The site on this DUF86 domain-containing protein from Sulfobacillus posed a problem of mixed chemistry. Nonpolar target side chains, including Met73, Leu88 and Val92, shared a largely helical surface with basic Arg72 and Arg76 and acidic Asp85, Glu87 and Asp96. Covering nonpolar surface is generally favorable, but stripping water from nearby charges has a cost.

The target sequence: MMARPRAYLEQILQSLDRIASYAADGSRAFFESPLLQDGIVHNLELIGASVKELPADLLAGYPDIPWSSIARMRDRLAHHYLGLDLELVWEVVGHDLPPLKDAVVAMLRTMGQVPE

The starting binder, a 74-residue protein with three helices: MSFPEKLVIKMKRAIEKNKRRIASGKEGGEKLKETKNDLKESKESLKALEAAVASGGAAIPKTALLKVKTLLLQ

Modelled complex:
Amino acid sequence: MMARPRAYLEQILQSLDRIASYAADGSRAFFESPLLQDGIVHNLELIGASVKELPADLLAGYPDIPWSSIARMRDRLAHHYLGLDLELVWEVVGHDLPPLKDAVVAMLRTMGQVPE
Amino acid sequence: MSFPEKLVIKMKRAIEKNKRRIASGKEGGEKLKETKNDLKESKESLKALEAAVASGGAAIPKTALLKVKTLLLQ
């Protein structure tokens, strides 16, 4: 399982890019579209699941990212998104994901490859 | 109202909801343990959040805010 961190980082980056695309038309479009909501929530779950698989020594290099909260968020979304507080989801997308993307890109560069 | 003040209101509602769920006796086993743990963490986070709001609210750490958001996504 030694090469798996890059695959999870690539999946996180892909999910982040999909969320950015789904969020591109702003908060009104998000709150009015179950399709955009489902797409964003699904990709947040994928990010949280992939973060759970990253080795602790890799995460320790980026202590300003709340890795444990991101991982726990996946479990919350998977079990509790019926009646989900979409305002909180939108706040996560706008404030918590950009620093995560910067960290993931930096990790991939250290490993000698940047996925598309 | 500021976003941290909105979080205080949401957290107070979540605490009352969890208190009612525990008192109802309808949950058992691992679900009850989870609800009790969520209640404990929510009370601790509420104290911290209220203190930050009282101090002007400007310097709430992102890690603390995401923890609150995560607790509220129950």

All structures and binding effects described here, however plausible, were computed rather than measured. Each design was made by mutating the current lead, initially the starting binder. Residues belong to the binder unless identified as the target's.

## Design 1: positions 66 and 72

Helix 3 received glycine in place of Leu66 and methionine in place of Leu72. Leu66 had rested against target Pro66, Ser69, Ile70 and Asp96, and Leu72 against target Leu88.

This variant was predicted to bind far less tightly than the starting binder and was dropped. It could not be placed reliably on the target. Glycine removes a side chain and destabilizes helices, making it the likelier culprit, although neither mutation was tested alone.

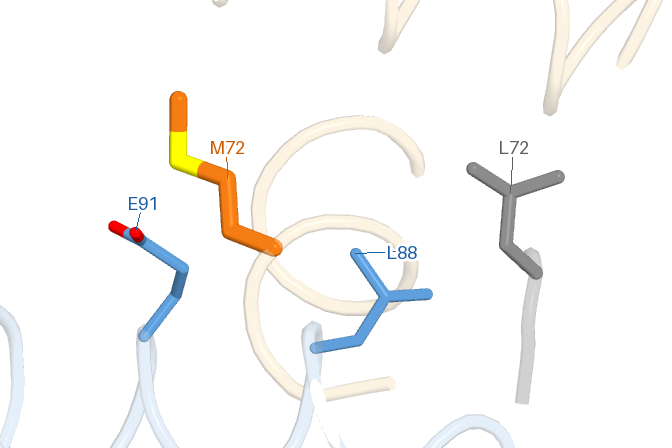
Methionine in place of Leu72, overlaid on the earlier pose near target Leu88 and Glu91, with the old side chain gray, the new one orange and target residues blue. Dashes in these pictures mark polar contacts in a single prediction; the text goes by what most predictions agree on, which may be fewer bonds.

## Design 2: position 70

This design put valine in place of Thr70, a helix 3 residue lying against target Arg72 and Met73.

Bearing valine, the binder was predicted to bind more strongly, and it became the current lead. Val70 kept both partners, although Leu73 lost contact with target Met73. Exchanging a hydroxyl for a methyl probably suited the methionine and the arginine's hydrocarbon stem.

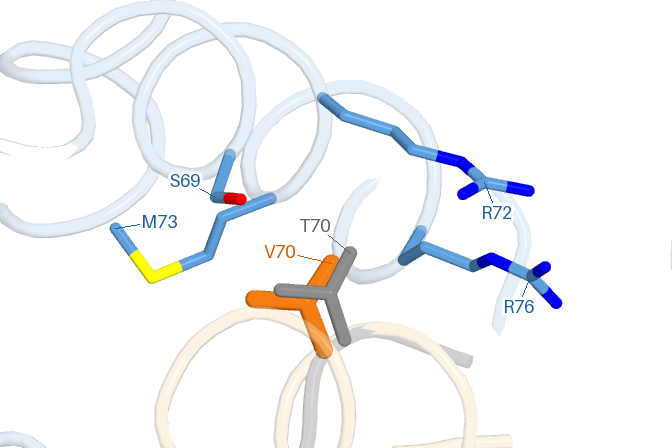
Valine in place of Thr70, with target Ser69, Arg72, Met73 and Arg76.

## Design 3: positions 66 and 67

Next came lysine in place of Leu66 and histidine in place of Lys67. Leu66 had contacted target Pro66, Ser69, Val92 and Asp96, while Lys67 only grazed target Ser69.

Introducing the pair sharply lowered predicted affinity, so the lead stood. The binder shifted, with His67 reaching target Leu88, Glu91, Val92, His95 and Asp96. Lys66 made almost no contact, and two salt bridges from helix 2 disappeared. A charge was probably unwelcome in the leucine's partly nonpolar seat.

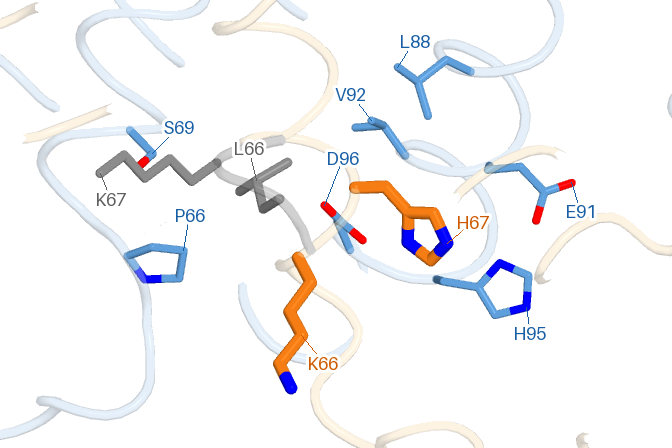
Lysine in place of Leu66 and histidine in place of Lys67, with target residues including Val92, His95 and Asp96.

## Design 4: positions 69 and 72

Helix 3 took alanine in place of Lys69 and glutamate in place of Leu72. Lys69 had lain along target Glu91 and Val92 and formed a salt bridge with target Asp96, while Leu72 met target Leu88.

Together the changes greatly decreased computed affinity and were discarded. No dependable pose emerged. Lost packing, or an added acid near an already acidic region, could have been responsible.

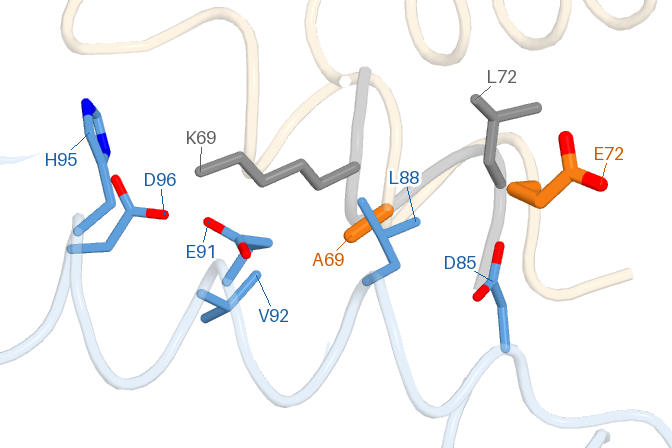
Alanine in place of Lys69 and glutamate in place of Leu72, with target residues including Leu88, Val92 and Asp96.

## Design 5: position 71

The mutation was methionine in place of Leu71, a helix 3 residue that only brushed target Arg72 and Arg76.

Predicted affinity showed no real departure from the current lead, which was retained. Methionine brushed the same arginines, suggesting that either large nonpolar residue could fill this peripheral position.

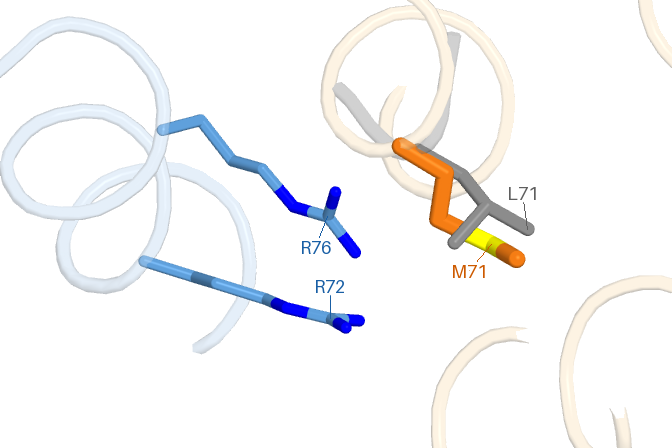
Methionine in place of Leu71, beside target Arg72 and Arg76.

## Design 6: positions 67 and 73

This design combined glutamate in place of Lys67 with isoleucine in place of Leu73. Lys67 had scarcely reached target Ser69, while Leu73, just past helix 3, nestled against target Leu77, Leu84 and Leu88.

The expected effect was neither stronger nor weaker binding, and neither mutation was kept. Glu67 remained marginal. Ile73 met target Leu77 and Val89 and made a hydrogen bond, backbone to backbone, with target Asp85, apparently trading one set of contacts for a comparable one.

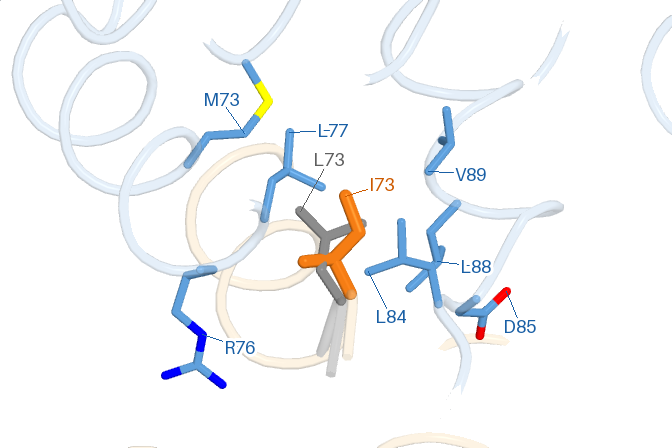
Isoleucine in place of Leu73, with target residues including Leu77, Asp85 and Val89.

## Design 7: position 66

Here the binder had isoleucine in place of Leu66, which had touched target Pro66, Ser69, Val92 and Asp96.

The variant was modelled as binding less tightly than the current lead and was set aside. Ile66 missed target Val92, and Thr63 lost target Pro66, although Val70 gained target Ser69. Since the two side chains are isomers, shape probably mattered: isoleucine branches closer to the backbone.

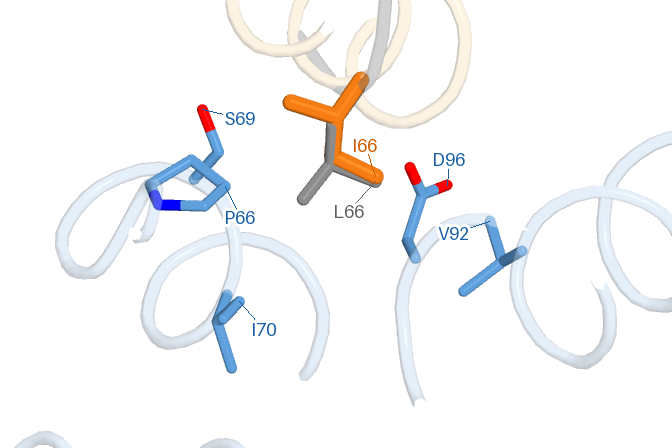
Isoleucine in place of Leu66, with target Pro66, Ser69, Ile70, Val92 and Asp96.

## Design 8: positions 7 and 71

The mutations were isoleucine in place of Leu7, in helix 1, and alanine in place of Leu71. Leu7 had made only glancing contact with target Leu88, as had Leu71 with target Arg72 and Arg76.

With both substitutions, the binder was predicted to bind much less strongly, leaving the lead unchanged. Ile7 stayed marginal, and Ala71 gained a backbone hydrogen bond to target Arg76. These contacts did not explain the loss; the binder's own fold may have suffered.

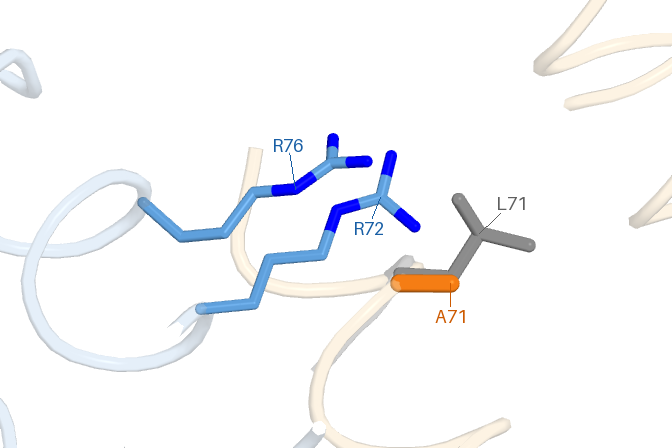
Alanine in place of Leu71, near target Arg72 and Arg76.

## Design 9: positions 66 and 74

This design carried phenylalanine in place of Leu66 and asparagine in place of Gln74. Leu66 had sat against target Pro66, Ser69, Val92 and Asp96, while the terminal Gln74 skimmed target Arg76 and Gly83.

Introducing them raised predicted affinity, and both entered the current lead. Phe66 kept the leucine's partners and added target Ile70 and Met73. Asn74 hydrogen-bonded to target Arg76 and leaned on target His80. Fuller packing by the ring, a better anchored terminus, or both could have helped.

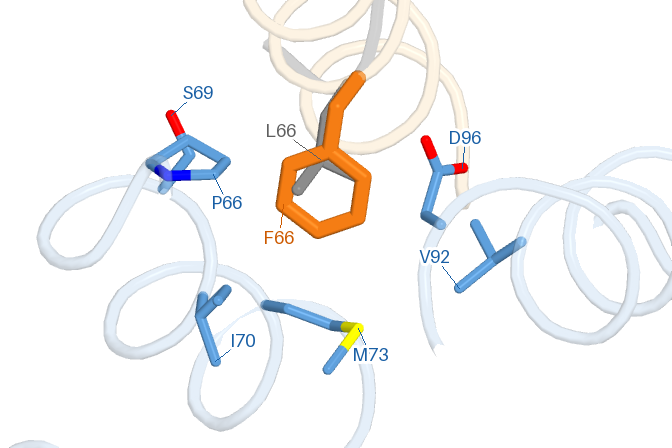
Phenylalanine in place of Leu66, with target residues including Ile70, Met73 and Val92.

## Design 10: positions 67 and 69

Helix 3 received proline in place of Lys67 and leucine in place of Lys69. Lys67 had hardly touched target Ser69, whereas Lys69 contacted target Glu91 and Val92 and paired with target Asp96.

The changes increased computed affinity, making this the current lead. The binder shifted, setting Pro67 against target Pro66 and Ser69, and Leu69 against target Met73, Leu88 and Val92. Glu34 gained a salt bridge to target Arg76, while Lys10 lost one to target Glu87. Nonpolar burial plausibly outweighed the lost charge pairs, and proline is often tolerated in a helix's first turn, but the two contributions could not be separated.

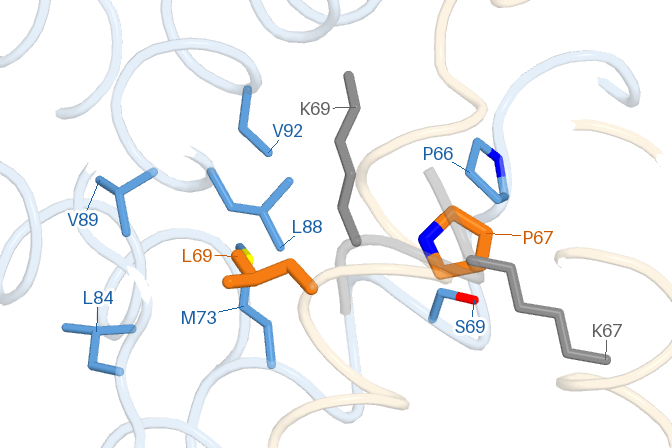
Proline in place of Lys67 and leucine in place of Lys69, with target residues including Pro66, Met73, Leu88 and Val92.

## Design 11: position 42

Helix 2 took alanine in place of Ser42, which had no lasting contact with the target.

Predicted affinity declined from the current lead, so serine stayed. Ala42 made no lasting contact either, but Glu34 switched from target Arg76 to target Arg72, and Glu41 lost its salt bridge to the latter. The effect was presumably indirect, perhaps through the positioning of helix 2.

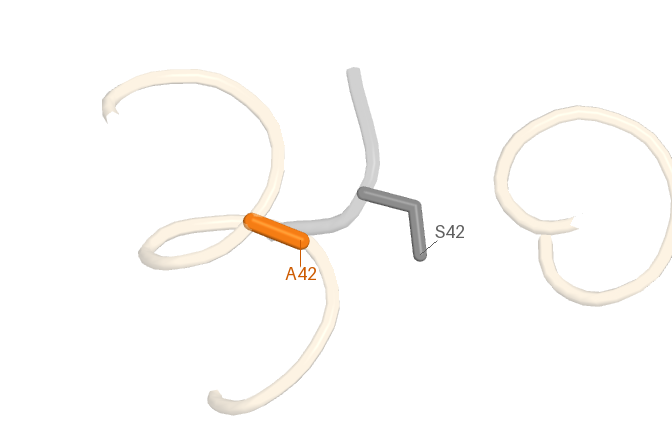
Alanine in place of Ser42, with no target residue near enough to draw.

## Design 12: positions 64 and 73

This design had glycine in place of Ala64 and aspartate in place of Leu73. Ala64, opening helix 3, had made a backbone hydrogen bond to target Asp96. Leu73 had made one to target Arg76 and also contacted target Leu77, His80 and Leu84.

The expected result was much weaker binding, and the pair was rejected. Both new residues retained only faint contacts. Aspartate probably suited the leucine-rich patch poorly, and glycine may have loosened the helix.

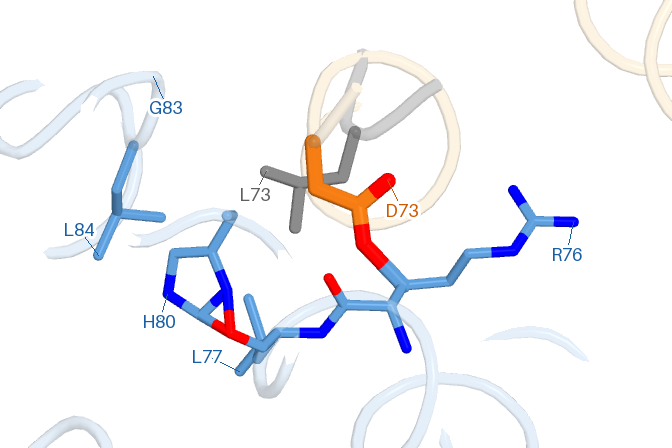
Aspartate in place of Leu73, with target Arg76, Leu77, His80, Gly83 and Leu84.

## Design 13: positions 42 and 64

Alanine in place of Ser42 returned, alongside asparagine in place of Ala64. Of the old residues, only Ala64 had engaged the target, through its backbone bond to target Asp96.

This variant was predicted to bind far less tightly than the current lead and went no further. Asn64 lost that bond, instead meeting target Pro66 and the backbone of target Asp64. The helix 2 salt bridges changed as in design 11, so asparagine may have compounded the cost of Ala42.

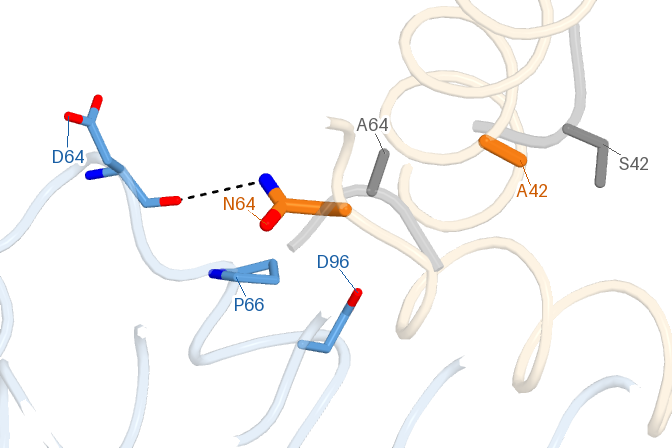
Asparagine in place of Ala64 and alanine in place of Ser42, with target Asp64, Pro66 and Asp96.

## Design 14: position 61

The loop before helix 3 received histidine in place of Pro61, which had lightly touched target His95.

Bearing histidine, the binder had essentially unchanged predicted binding strength, and the lead stood. His61 packed against target His95 and hydrogen-bonded to it, but Ile60 lost its hold on that residue and Lys62 left target Pro99. Gains and losses apparently cancelled.

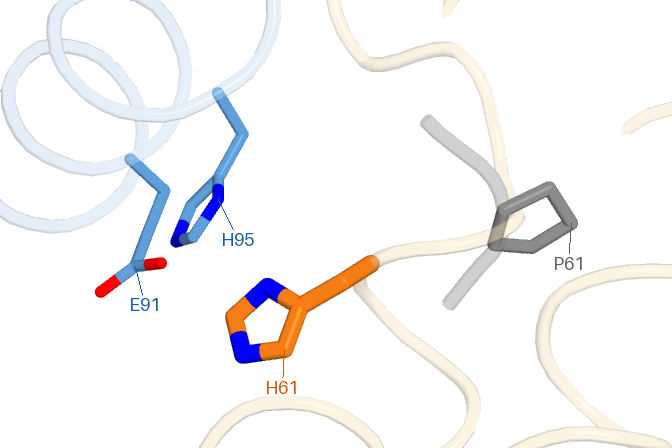
Histidine in place of Pro61, near target Glu91 and His95, with the earlier binder overlaid on the new pose.

## Design 15: positions 60 and 70

Next were threonine in place of Ile60 and lysine in place of Val70. From its loop, Ile60 had held target His95 through packing and a backbone hydrogen bond, while Val70 lay against target Arg72, Met73 and Arg76.

Introducing these lowered modelled affinity, and neither was kept. Thr60 touched target Glu91 and His95 without the hydrogen bond. Lys70 retained the valine's partners but brought positive charge close to target Arg72, so repulsion may have contributed.

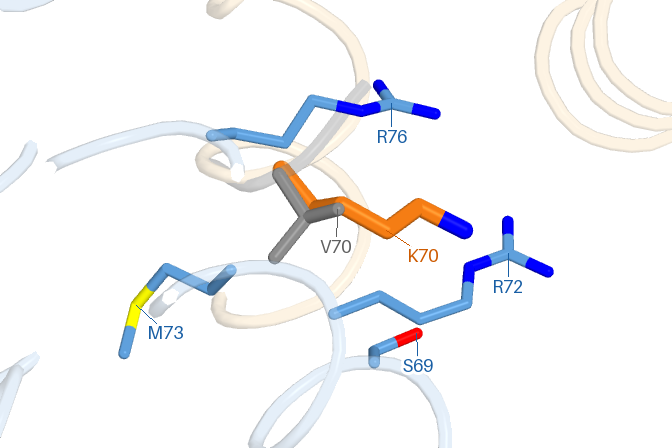
Lysine in place of Val70, with target Ser69, Arg72, Met73 and Arg76.

## Design 16: positions 65 and 73

This design put phenylalanine in place of Leu65 and glycine in place of Leu73. Leu65, in helix 3, had contacted target Leu88, Glu91, Val92, His95 and Asp96, while Leu73 covered target Arg76, Leu77, His80 and Leu84.

The changes decreased predicted affinity steeply and were discarded. Phe65 preserved its predecessor's contacts, whereas Gly73 merely grazed target Arg76, and two helix 2 salt bridges vanished. Losing the Leu73 side chain seemed the likelier cause, although crowding by the ring could not be excluded.

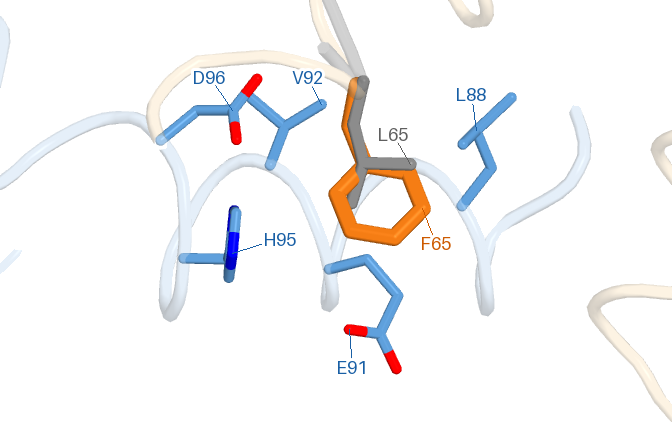
Phenylalanine in place of Leu65, with target Leu88, Glu91, Val92, His95 and Asp96.

## Design 17: positions 65 and 66

Helix 3 took glutamine in place of Leu65 and tyrosine in place of Phe66. Leu65 had the partners just described, and Phe66 had sat among target Pro66, Ile70, Met73, Val92, Leu97 and Leu100. Both backbones had bonded to target Asp96.

Computed affinity fell far below that of the current lead, which was retained. Gln65 scarcely reached target Asp96, and Tyr66 made no persistent contact. Burying an amide or a hydroxyl on this largely nonpolar surface was probably too costly.

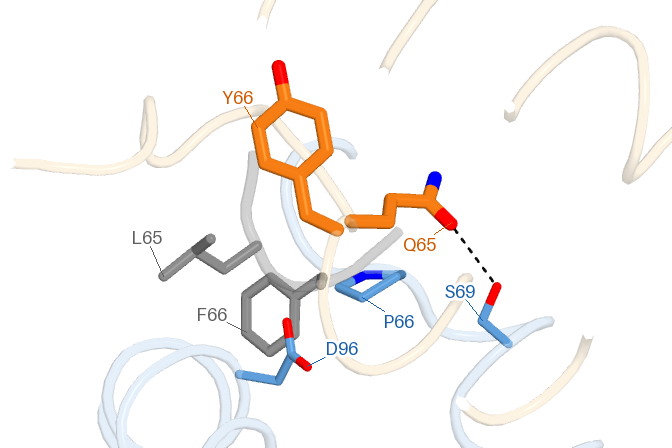
Glutamine in place of Leu65 and tyrosine in place of Phe66, with target Pro66, Ser69 and Asp96 and the earlier binder overlaid on the new pose.

## Design 18: positions 45 and 64

The mutations were valine in place of Ser45, a helix 2 residue without a stable target contact, and asparagine in place of Ala64, whose backbone had bonded to target Asp96.

Binding was expected to be neither stronger nor weaker, so the lead stayed. Val45 remained unengaged, and Asn64 only brushed target Asp96. Ile60 and Lys62 lost contacts, while Val70 gained target Ser69. The contacts did not explain this tolerance, but comparison with design 13 suggested that asparagine's effect depended on the accompanying mutation.

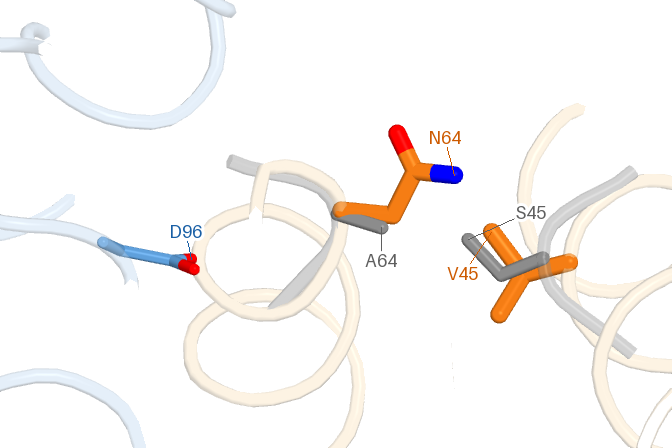
Asparagine in place of Ala64 and valine in place of Ser45, with target Asp96.

## What the target wants from a binder

Design 10 was the best overall, with a confidently modelled interface and far stronger predicted binding than the start. It carried the new residues Phe66, Pro67, Leu69, Val70 and Asn74.

Its sequence: MSFPEKLVIKMKRAIEKNKRRIASGKEGGEKLKETKNDLKESKESLKALEAAVASGGAAIPKTALFPVLVLLLN

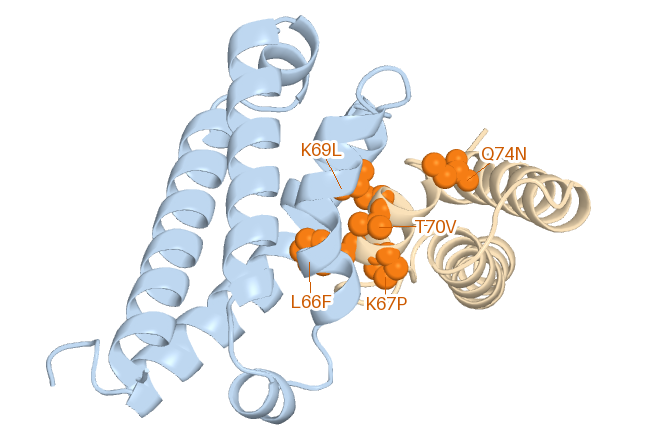
The final complex, with the target pale blue, the binder pale orange and side chains that differ from the start as orange spheres.

The predictions favored a nonpolar face along helix 3 and its tail: phenylalanine at 66 reaching target Ile70 and Met73, leucines at 65 and 69 over target Leu88 and Val92, valine at 70, and a bulky aliphatic residue at 73 against target Leu77. Pro67 and Asn74 arrived in paired mutations, so their individual worth remained uncertain.

Around that face, the favored design met target Asp96 with backbone hydrogen bonds from residues 63 to 66. Lys6 and Lys10 paired with target Glu87 and Asp85, while Glu34, Asp38 and Glu41 engaged target Arg72 and Arg76.

The predictions disfavored isoleucine at 66 and alanine at 42. Judging from paired mutations, they also argued against glycine, lysine or tyrosine at 66, glutamine at 65, positive charge at 70, a shortened side chain at 71, and glycine or aspartate at 73.